Biochemist: The target is a DUF3768 domain-containing protein from Alphaproteobacteria, possibly just one domain of it. We start from a 63-residue minibinder.

Target: MGQIAETAIEGFVGVYPVCSDCGQTHIVRDGETCWSLLTRTWTLKTVCDTYVCDDCGSEAAPFWKLDKEFRLNRIVRLNDAVRQGHGEHVTVVVTAGLKNRGEEYLIKARRAVADFDQFNVENDPHGEHDFGALILNGEKLFWKIDYFDLTLSAHSPDKANPDITHRVLTIMRASEY

Starting binder: MIKKFKDASPEQKEQVRKIFKALQELGGIPLPFDDDDDDDDDDDDVKIKPLNKNTLEIILAPV

Computed backbone of the complex, before any changes:
């Protein structure tokens, strides 16, 4: 079992650069600024391809590590937004068992899912807020978020990036699972 | 408002088929949708509620 999760590629949400030569994280990129007459501030014009480590002076390309807490917080915010009825590239699937209870029950179920906050280490061991169980009128319901690419043909390449991820929220009766 | 699957646009029908296929193959939820894309088996109990350009609500037939 490798430590592949600690090695990341540039472009993943949550990555940060590490100096290839000394291992420090004080990486800077060369850039050009220009004076904005409108805002009366220096603004970034161009970011150059060159990296420099402020600790050892190396100009070697850095390797990239993952800030797991930042990435998790991003995933949680995206999942909570979808559960609450917001976001882009979202599909909500409601199983027929909920429909058979009537429209008022369906509305209450949707609201109960939106208001859900009972996450704990037993039901949400990774802390992503992507699954839950609740009781509505004595009936146990499940809800679940799945992550796909925008073509809906594979898992999302980066579930922390909403621009390339289609989220599917499924709401179902526990007996239908 | 809420449409039956047979009354949905071709684009919406295709998106619904892709969603069901992805859920079955990748998400682990068994759905009644045939992966052959035969419309005789699919339309009667699937309803679609478009919410915005990229967001749908789908209601499935009873299991």
């Amino acid at each position: 079992m490798g430590q592949i999760a600690e090695t990341a590629i540039e472009g993943f949400v949550g990555v940060y650069p590490v100096c290839s030569d000394c291992g420090q994280t004080h990486i800077v990129r060369d850039g050009e600024t220009c004076w904005s007459l409108l805002t009366r501030t220096w603004t970034l014009k161009t970011v150059c391809d060159t990296y420099v480590c402020d600790d050892c002076g190396s100009e070697a390309a850095p390797f990239w590590k993952l800030d797991k807490e930042f990435r998790l917080n991003r995933i949680v915010r995206l999942n909570d937004a979808v559960r609450q009825g917001h976001g882009e590239h979202v599909t909500v699937v409601v199983t027929a068992g909920l429909k058979n209870r009537g429209e008022e029950y369906l509305i209450k179920a949707r609201r109960a899912v939106a208001d859900f906050d009972q996450f704990n280490v037993e039901n949400d061991p990774h802390g992503e807020h992507d699954f839950g169980a609740l009781i509505l009128n004595g009936e146990k319901l499940f809800w679940k978020i799945d992550y796909f690419d925008l073509t809906l043909s594979a898992h999302s390449p980066d579930k922390a990036n909403p621009d390339i991820t289609h989220r599917v929220l499924t709401i179902m009766r526990a007996s239908e699972y | 408002m809420i449409k039956k699957f047979k009354d949905a646009s071709p684009e919406q029908k295709e998106q619904v088929r892709k969603i069901f296929k992805a859920l079955q193959e990748l998400g682990g939820i068994p759905l009644p949708f045939d992966d052959d894309d035969d419309d005789d088996d699919d339309d009667d109990d699937v309803k679609i509620k478009p919410l915005n350009k990229n967001t749908l609500e789908i209601i499935l037939a009873p299991v």

Where does it sit?

Structural biologist: Its second strand pairs with the target strand running from Val90 to Val94, while its first helix covers a largely nonpolar patch around target Phe148, Leu152 and Val168. Every structure and outcome here is computed, not measured.

Biochemist: The starting design is the baseline, and round one makes p.Ala22Leu, p.Asn54His and p.Leu60Met. What do the old residues touch?

Structural biologist: On the target, Ala22 meets Phe148, Asn54 hydrogen-bonds to Glu88 and the Val90 backbone, and Leu60 pairs with Val94 beside Thr95. Predicted affinity is about unchanged, so the baseline stays. Leu22 adds target Leu152 and Ser153, and Met60 adds Val93, but His54 drops the Glu88 bond. These effects may cancel.

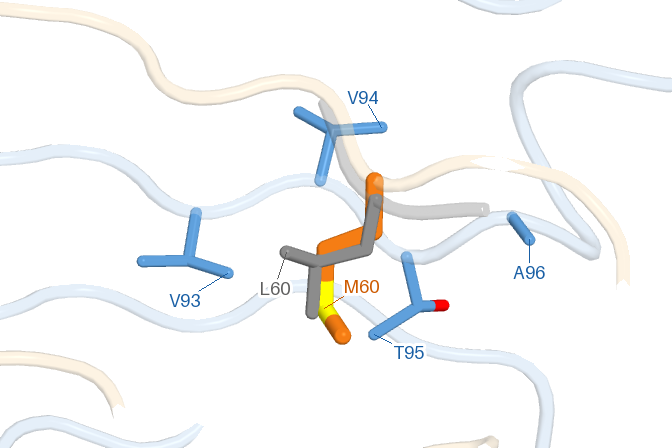
Replacement p.Leu60Met by target Val93, Val94 and Thr95, with the old side chain gray, the new orange and target residues blue. These views use one predicted model apiece and draw its polar contacts as dashes; the discussion ignores those that don't recur across predictions.

Biochemist: What about p.Leu23Glu, p.Ile58Met and p.Pro62Tyr?

Structural biologist: Leu23 nestles among target Val93, Asp146, Phe148 and Val168. Ile58 lies against target Thr91 and Val93, and Pro62 grazes Ala96. The result is a large predicted loss, with no reliable binding arrangement. Burying a carboxylate among nonpolar groups and near an aspartate is probably costly, though Glu23 isn't tested alone.

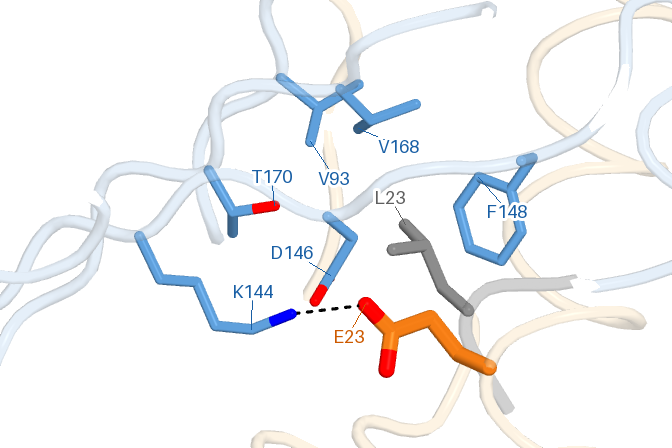
Replacement p.Leu23Glu by target Val93, Asp146, Phe148 and Val168.

Biochemist: Round three has p.Leu26Ala, p.Leu56Thr and p.Glu57Gln.

Structural biologist: Leu26 rests on target Phe148, Ala154 and His155. Leu56 makes backbone bonds to target Val90 and Val92, and Glu57 forms a salt bridge with Arg110. Predicted affinity falls steeply, and the binder can't be placed with confidence. Shortening both leucines plausibly removes nonpolar surface from helix and strand at once.

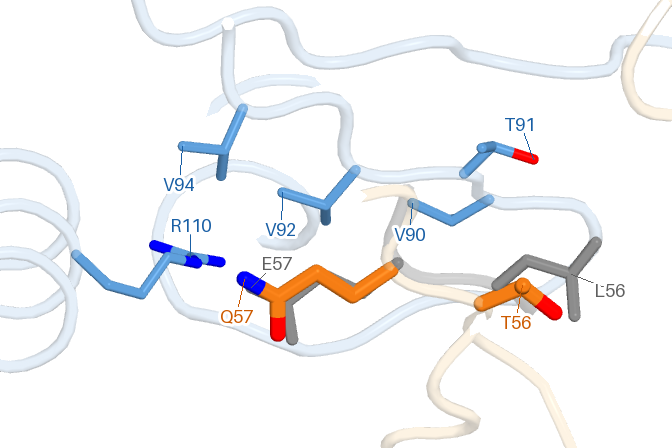
Replacements p.Leu56Thr and p.Glu57Gln by target Val90, Val92 and Arg110.

Biochemist: And p.Leu26Arg with p.Asn54Ser and p.Ile58Val?

Structural biologist: Leu26 covers the target's Phe148 patch, Asn54 bonds to its Glu88, and Ile58 sits on its Thr91 and Val93. This is a much poorer predicted binder, lacking a dependable pose. Arginine brings charge to a greasy surface, while serine and valine have less reach. Any could contribute.

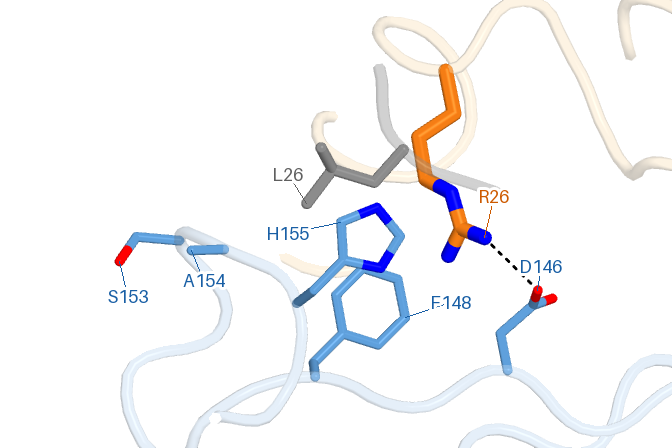
Replacement p.Leu26Arg by target Phe148, Ala154 and His155.

Biochemist: Next come p.Ile19Thr, p.Leu26Ile and p.Ala61Gly.

Structural biologist: Ile19 touches target Thr91, Leu152 and Val168, Leu26 lies on the Phe148 patch, and Ala61 brushes Ala96. The variant scores level with the baseline and isn't kept. Thr19 retains only target Val168, but binder Gln15 gains a hydrogen bond to target Thr91. Ile26 keeps all of leucine's partners, suggesting that a similarly sized aliphatic side chain fits.

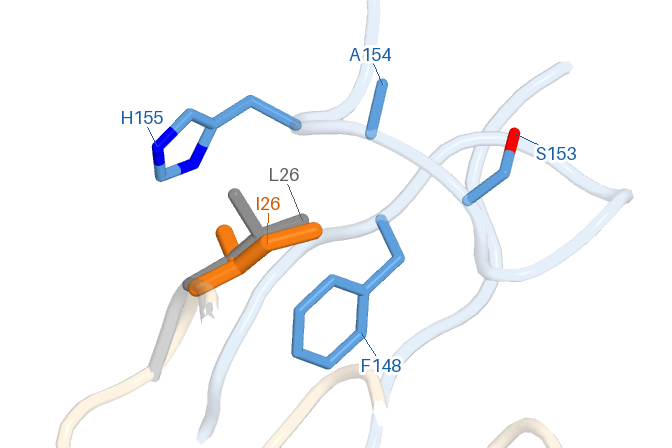
Replacement p.Leu26Ile by target Phe148, Ser153, Ala154 and His155.

Biochemist: How do p.Leu26Tyr, p.Ile29Met and p.Leu56Glu fare?

Structural biologist: Leu26 contacts target Phe148, Ile29 leans on Thr170, and Leu56 pairs with Val90 and Val92. The set is predicted to diminish binding greatly, and no trustworthy complex emerges. Tyrosine may be too bulky, and glutamate is a weaker strand former than leucine.

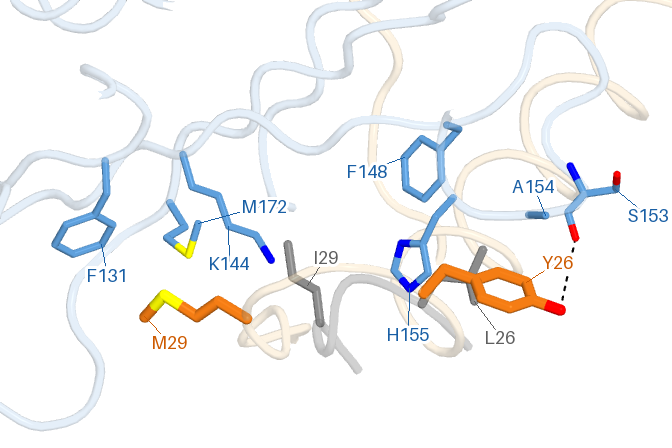
Replacements p.Leu26Tyr and p.Ile29Met by target Lys144, Phe148, His155 and Met172.

Biochemist: Round seven makes p.Asn54Tyr, p.Thr55Leu and p.Ile58Met.

Structural biologist: Asn54 bonds to target Glu88, Thr55 touches Val90, and Ile58 pairs with Val92 and Val94. It's a plain predicted loss. The binder shifts, bringing Tyr54 and Leu55 to target Ala96. Met58 keeps only target Thr91, and binder Leu56 loses its backbone bonds. Removing two beta-branched residues, which favor strands, may loosen the pairing.

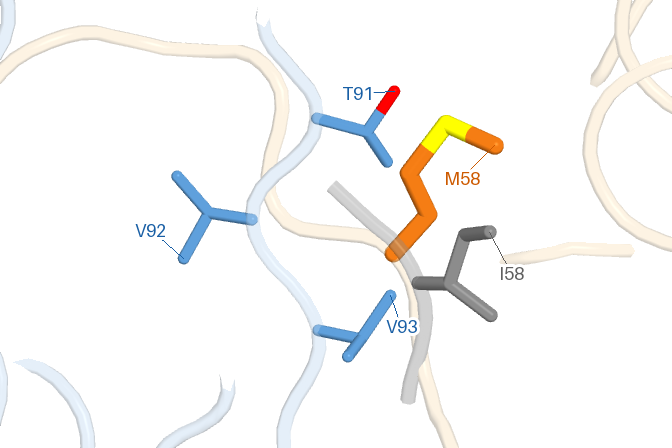
Replacement p.Ile58Met by target Thr91, Val92 and Val93.

Biochemist: What happens with p.Ile19Leu, p.Leu26Pro and p.Leu60Phe?

Structural biologist: Ile19 meets target Thr91, Leu152 and Val168, Leu26 covers Phe148, and Leu60 pairs with Val94. The variant scores far below the baseline, its placement uncertain. Proline is the likeliest cause, since it lacks the amide hydrogen a helix uses, but the other two can't be cleared.

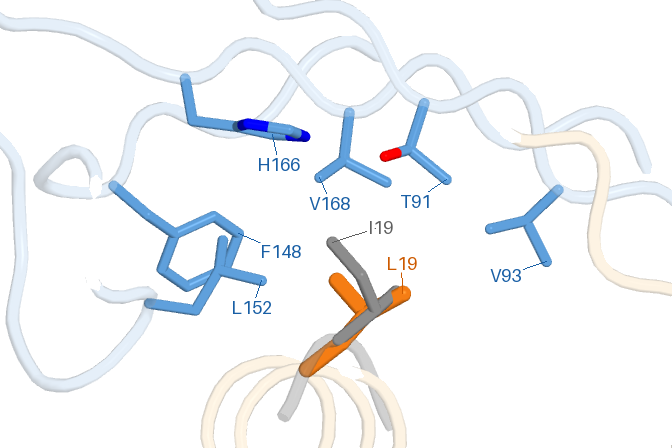
Replacement p.Ile19Leu by target Thr91, Leu152 and Val168.

Biochemist: Then p.Gln24Leu, p.Thr55Ser and p.Glu57Met?

Structural biologist: Gln24 has no lasting target contact, Thr55 touches target Val90, and Glu57 holds the salt bridge to Arg110. This gives a large predicted gain, and all three carry into the new baseline. Ser55 hydrogen-bonds to the target's Val90 backbone, and Met57 lies on its Val92. Binder Asn52 now bonds to the target's Gly87 backbone, and binder Ile59 reaches target Leu106. Leu24 still makes no steady contact. A snugger strand apparently outweighs the lost salt bridge, though no single replacement can take the credit.

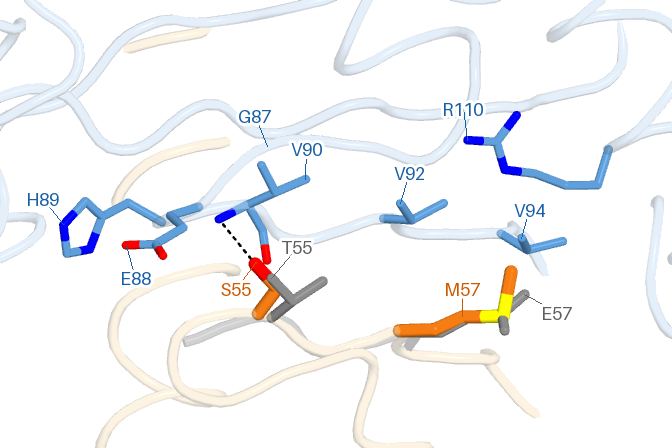
Replacements p.Thr55Ser and p.Glu57Met by target Val90, Val92 and Arg110.

Biochemist: Round ten brings p.Ile19Val, p.Leu31Phe and p.Met57Phe.

Structural biologist: Ile19 touches target Thr91, Leu152 and Val168, Leu31 skims Val93 and Thr95, and Met57 covers Val92. Predicted affinity falls sharply. Val19 keeps its partners and Phe31 presses closer, but Phe57 hardly reaches target Val92, and the new Asn52 and Ile59 contacts vanish. A rigid ring may fit this strand less well than flexible methionine.

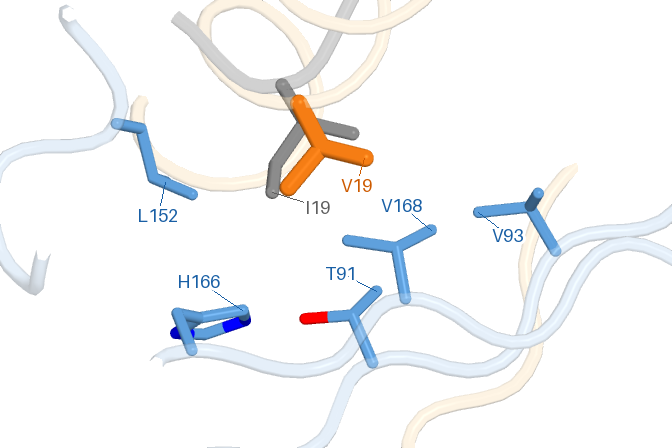
Replacement p.Ile19Val by target Thr91, Leu152 and Val168.

Biochemist: What of p.Lys18Arg, p.Leu26Ile and p.Gly27Ala?

Structural biologist: Lys18 rests on target Leu152, Leu26 on Phe148, Ala154 and His155, and Gly27 only just reaches Lys144, Asp146 and Phe148. Together they are predicted to boost binding clearly, and this becomes the baseline. Arg18 keeps target Leu152, Ile26 adds Ser153, and Ala27 settles against Asp146 and Phe148. Alanine may fill a small gap and steady the helix. Ile26 also appeared in a neutral round, so its share is unclear.

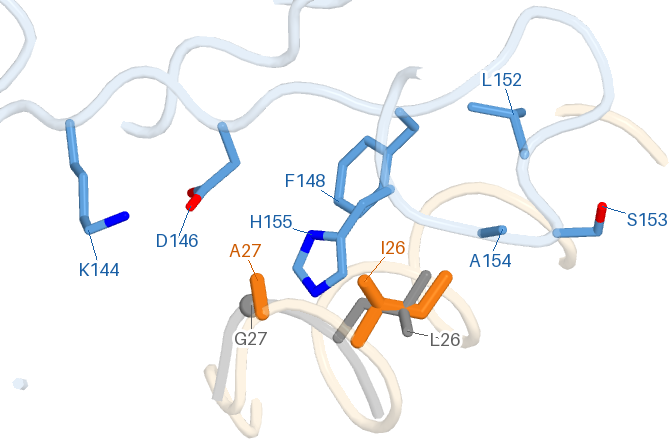
Replacements p.Leu26Ile and p.Gly27Ala by target Asp146, Phe148, Ser153 and His155.

Biochemist: Now p.Ile59Leu, p.Ala61Gly and p.Pro62Glu.

Structural biologist: Ile59 contacts target Leu106, while Ala61 and Pro62 graze Ala96. The variant is a far poorer predicted binder. Leu59 now pairs with target Val92, formerly binder Ile58's partner, Gly61 strays toward target Val90, and Glu62 makes no steady contact. The strand seems to slip out of register, perhaps because the tail is floppier.

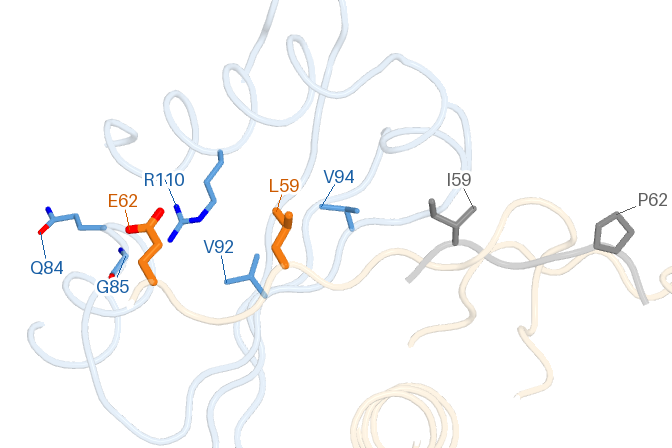
Replacements p.Ile59Leu and p.Pro62Glu by target Val92, Val94 and Arg110, with the old binder laid onto the variant's pose.

Biochemist: How about p.Ile26Ser, p.Ile29Glu and p.Asn54Tyr?

Structural biologist: Ile26 covers the target's Phe148 patch, Ile29 lightly touches Lys144, Asp146 and Met172, and Asn54 bonds to Glu88. A large predicted loss follows, without a credible docking. Serine probably leaves the patch bare, and tyrosine may not reproduce asparagine's hydrogen bond.

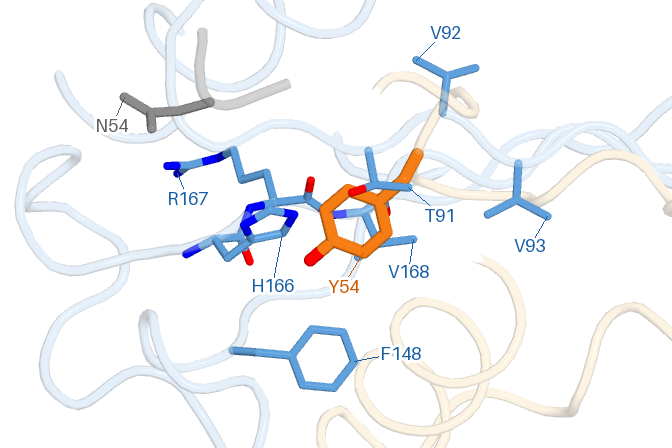
Replacement p.Asn54Tyr with target Thr91, Val92, Val93 and Val168, the variant laid onto the baseline's pose.

Biochemist: Round fourteen has p.Ala22Lys, p.Ala27Leu and p.Ser55Trp.

Structural biologist: Ala22 meets target Phe148 and Leu152, Ala27 meets Asp146 and Phe148, and Ser55 bonds to the Val90 backbone. It scores far below the baseline, and the pose is unresolved. All three grow, so crowding is plausible. Leucine was tolerated at binder position 22, so lysine's charge may matter more there than its size.

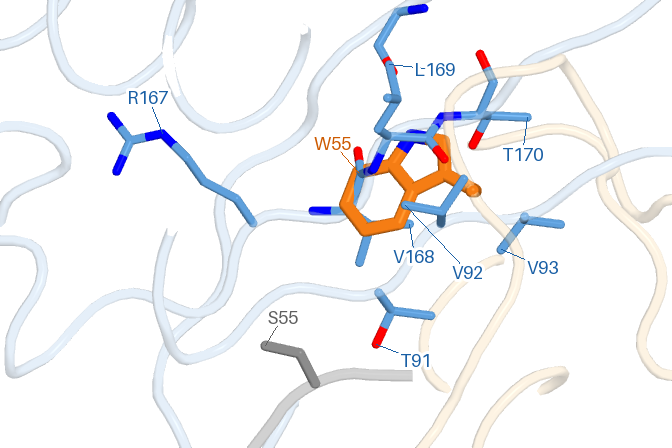
Replacement p.Ser55Trp with target Thr91, Val93, Val168 and Thr170, the variant laid onto the baseline's pose.

Biochemist: And p.Ala22Ser, p.Leu23His and p.Asp45Tyr?

Structural biologist: Ala22 and Leu23 share target Phe148, with Leu23 also on Val168. Asp45 has no regular target partner. Predicted affinity falls a long way, leaving no convincing complex. Two polar groups now face a nonpolar surface, likely giving up water with little in return.

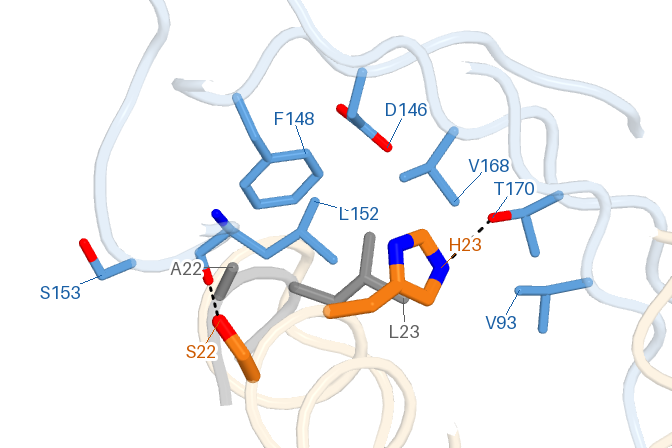
Replacements p.Leu23His and p.Ala22Ser by target Phe148, Leu152 and Val168.

Biochemist: Next are p.Arg18Gln, p.Ile29Met and p.Leu56Gly.

Structural biologist: Arg18 lies on target Leu152, Ile29 brushes Lys144, Asp146 and Met172, and Leu56 touches Thr91 while pairing with Val90 and Val92. These are predicted to diminish binding strongly. Gln18 keeps its partner and Met29 settles on target Thr170 and Met172, but Gly56 retains only the Val90 bond. Binder Asn54 and Ser55 lose hydrogen bonds too. Glycine's flexibility may unsettle the strand.

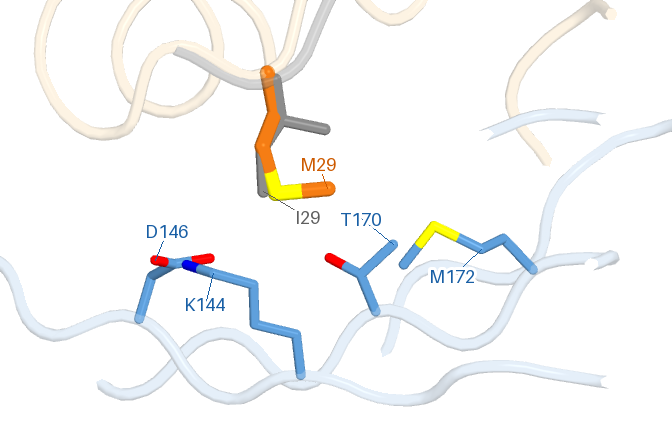
Replacement p.Ile29Met by target Lys144, Asp146, Thr170 and Met172.

Biochemist: What do p.Ala22Val, p.Leu31Tyr and p.Asp45Asn do?

Structural biologist: Ala22 touches target Phe148 and Leu152, Leu31 skims Val93, Thr95 and Thr170, and Asp45 has no steady partner. The predicted loss is large, with no well-defined pose. Valine suits helices less than alanine or leucine, but the contacts don't settle the cause.

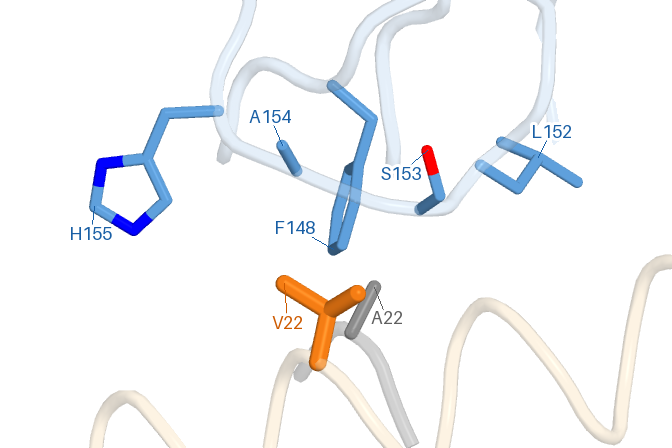
Replacement p.Ala22Val by target Phe148, Leu152 and Ser153.

Biochemist: Which design comes out best overall?

Structural biologist: The one from round eleven, carrying p.Lys18Arg, p.Gln24Leu, p.Leu26Ile, p.Gly27Ala, p.Thr55Ser and p.Glu57Met. It is a far better predicted binder than the start, with a confidently modelled interface.

Final binder: MIKKFKDASPEQKEQVRRIFKALLEIAGIPLPFDDDDDDDDDDDDVKIKPLNKNSLMIILAPV

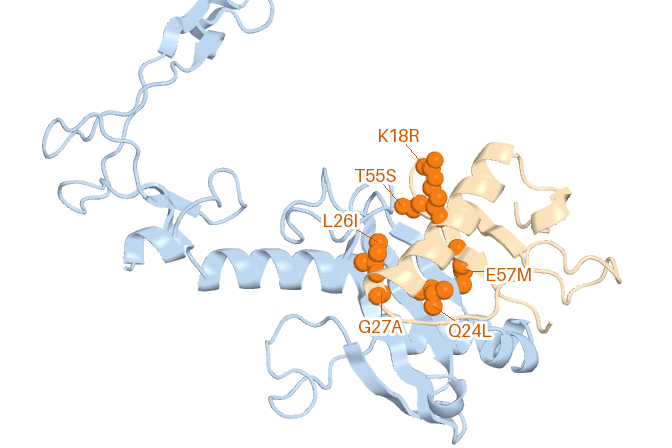
The whole final complex, target pale blue and binder pale orange, with side chains that differ from the start as orange spheres.

Biochemist: So what does this target want from a binder?

Structural biologist: The predictions favor a nonpolar helix face beside a well-paired strand. On the helix, they favor Ile19, Leu23 and isoleucine or leucine at 26 over target Leu152, Val168 and Phe148, with alanine at 22 and 27. On the strand, Leu56, Ile58 and the following Leu60 hold the backbone pairing with target Val90, Val92 and Val94. Met57 and Ile59 cover target Val92, Val94 and Leu106, while small polar Asn52, Asn54 and Ser55 supply hydrogen bonds around target Gly87 to Val90.

They disfavor polar or charged residues at binder positions 22 and 23, anything at 26 unlike leucine or isoleucine, large rings at 54, 55 and 57, and giving up Leu56 or Ile58. Since replacements always come in threes, each of these preferences is an inference.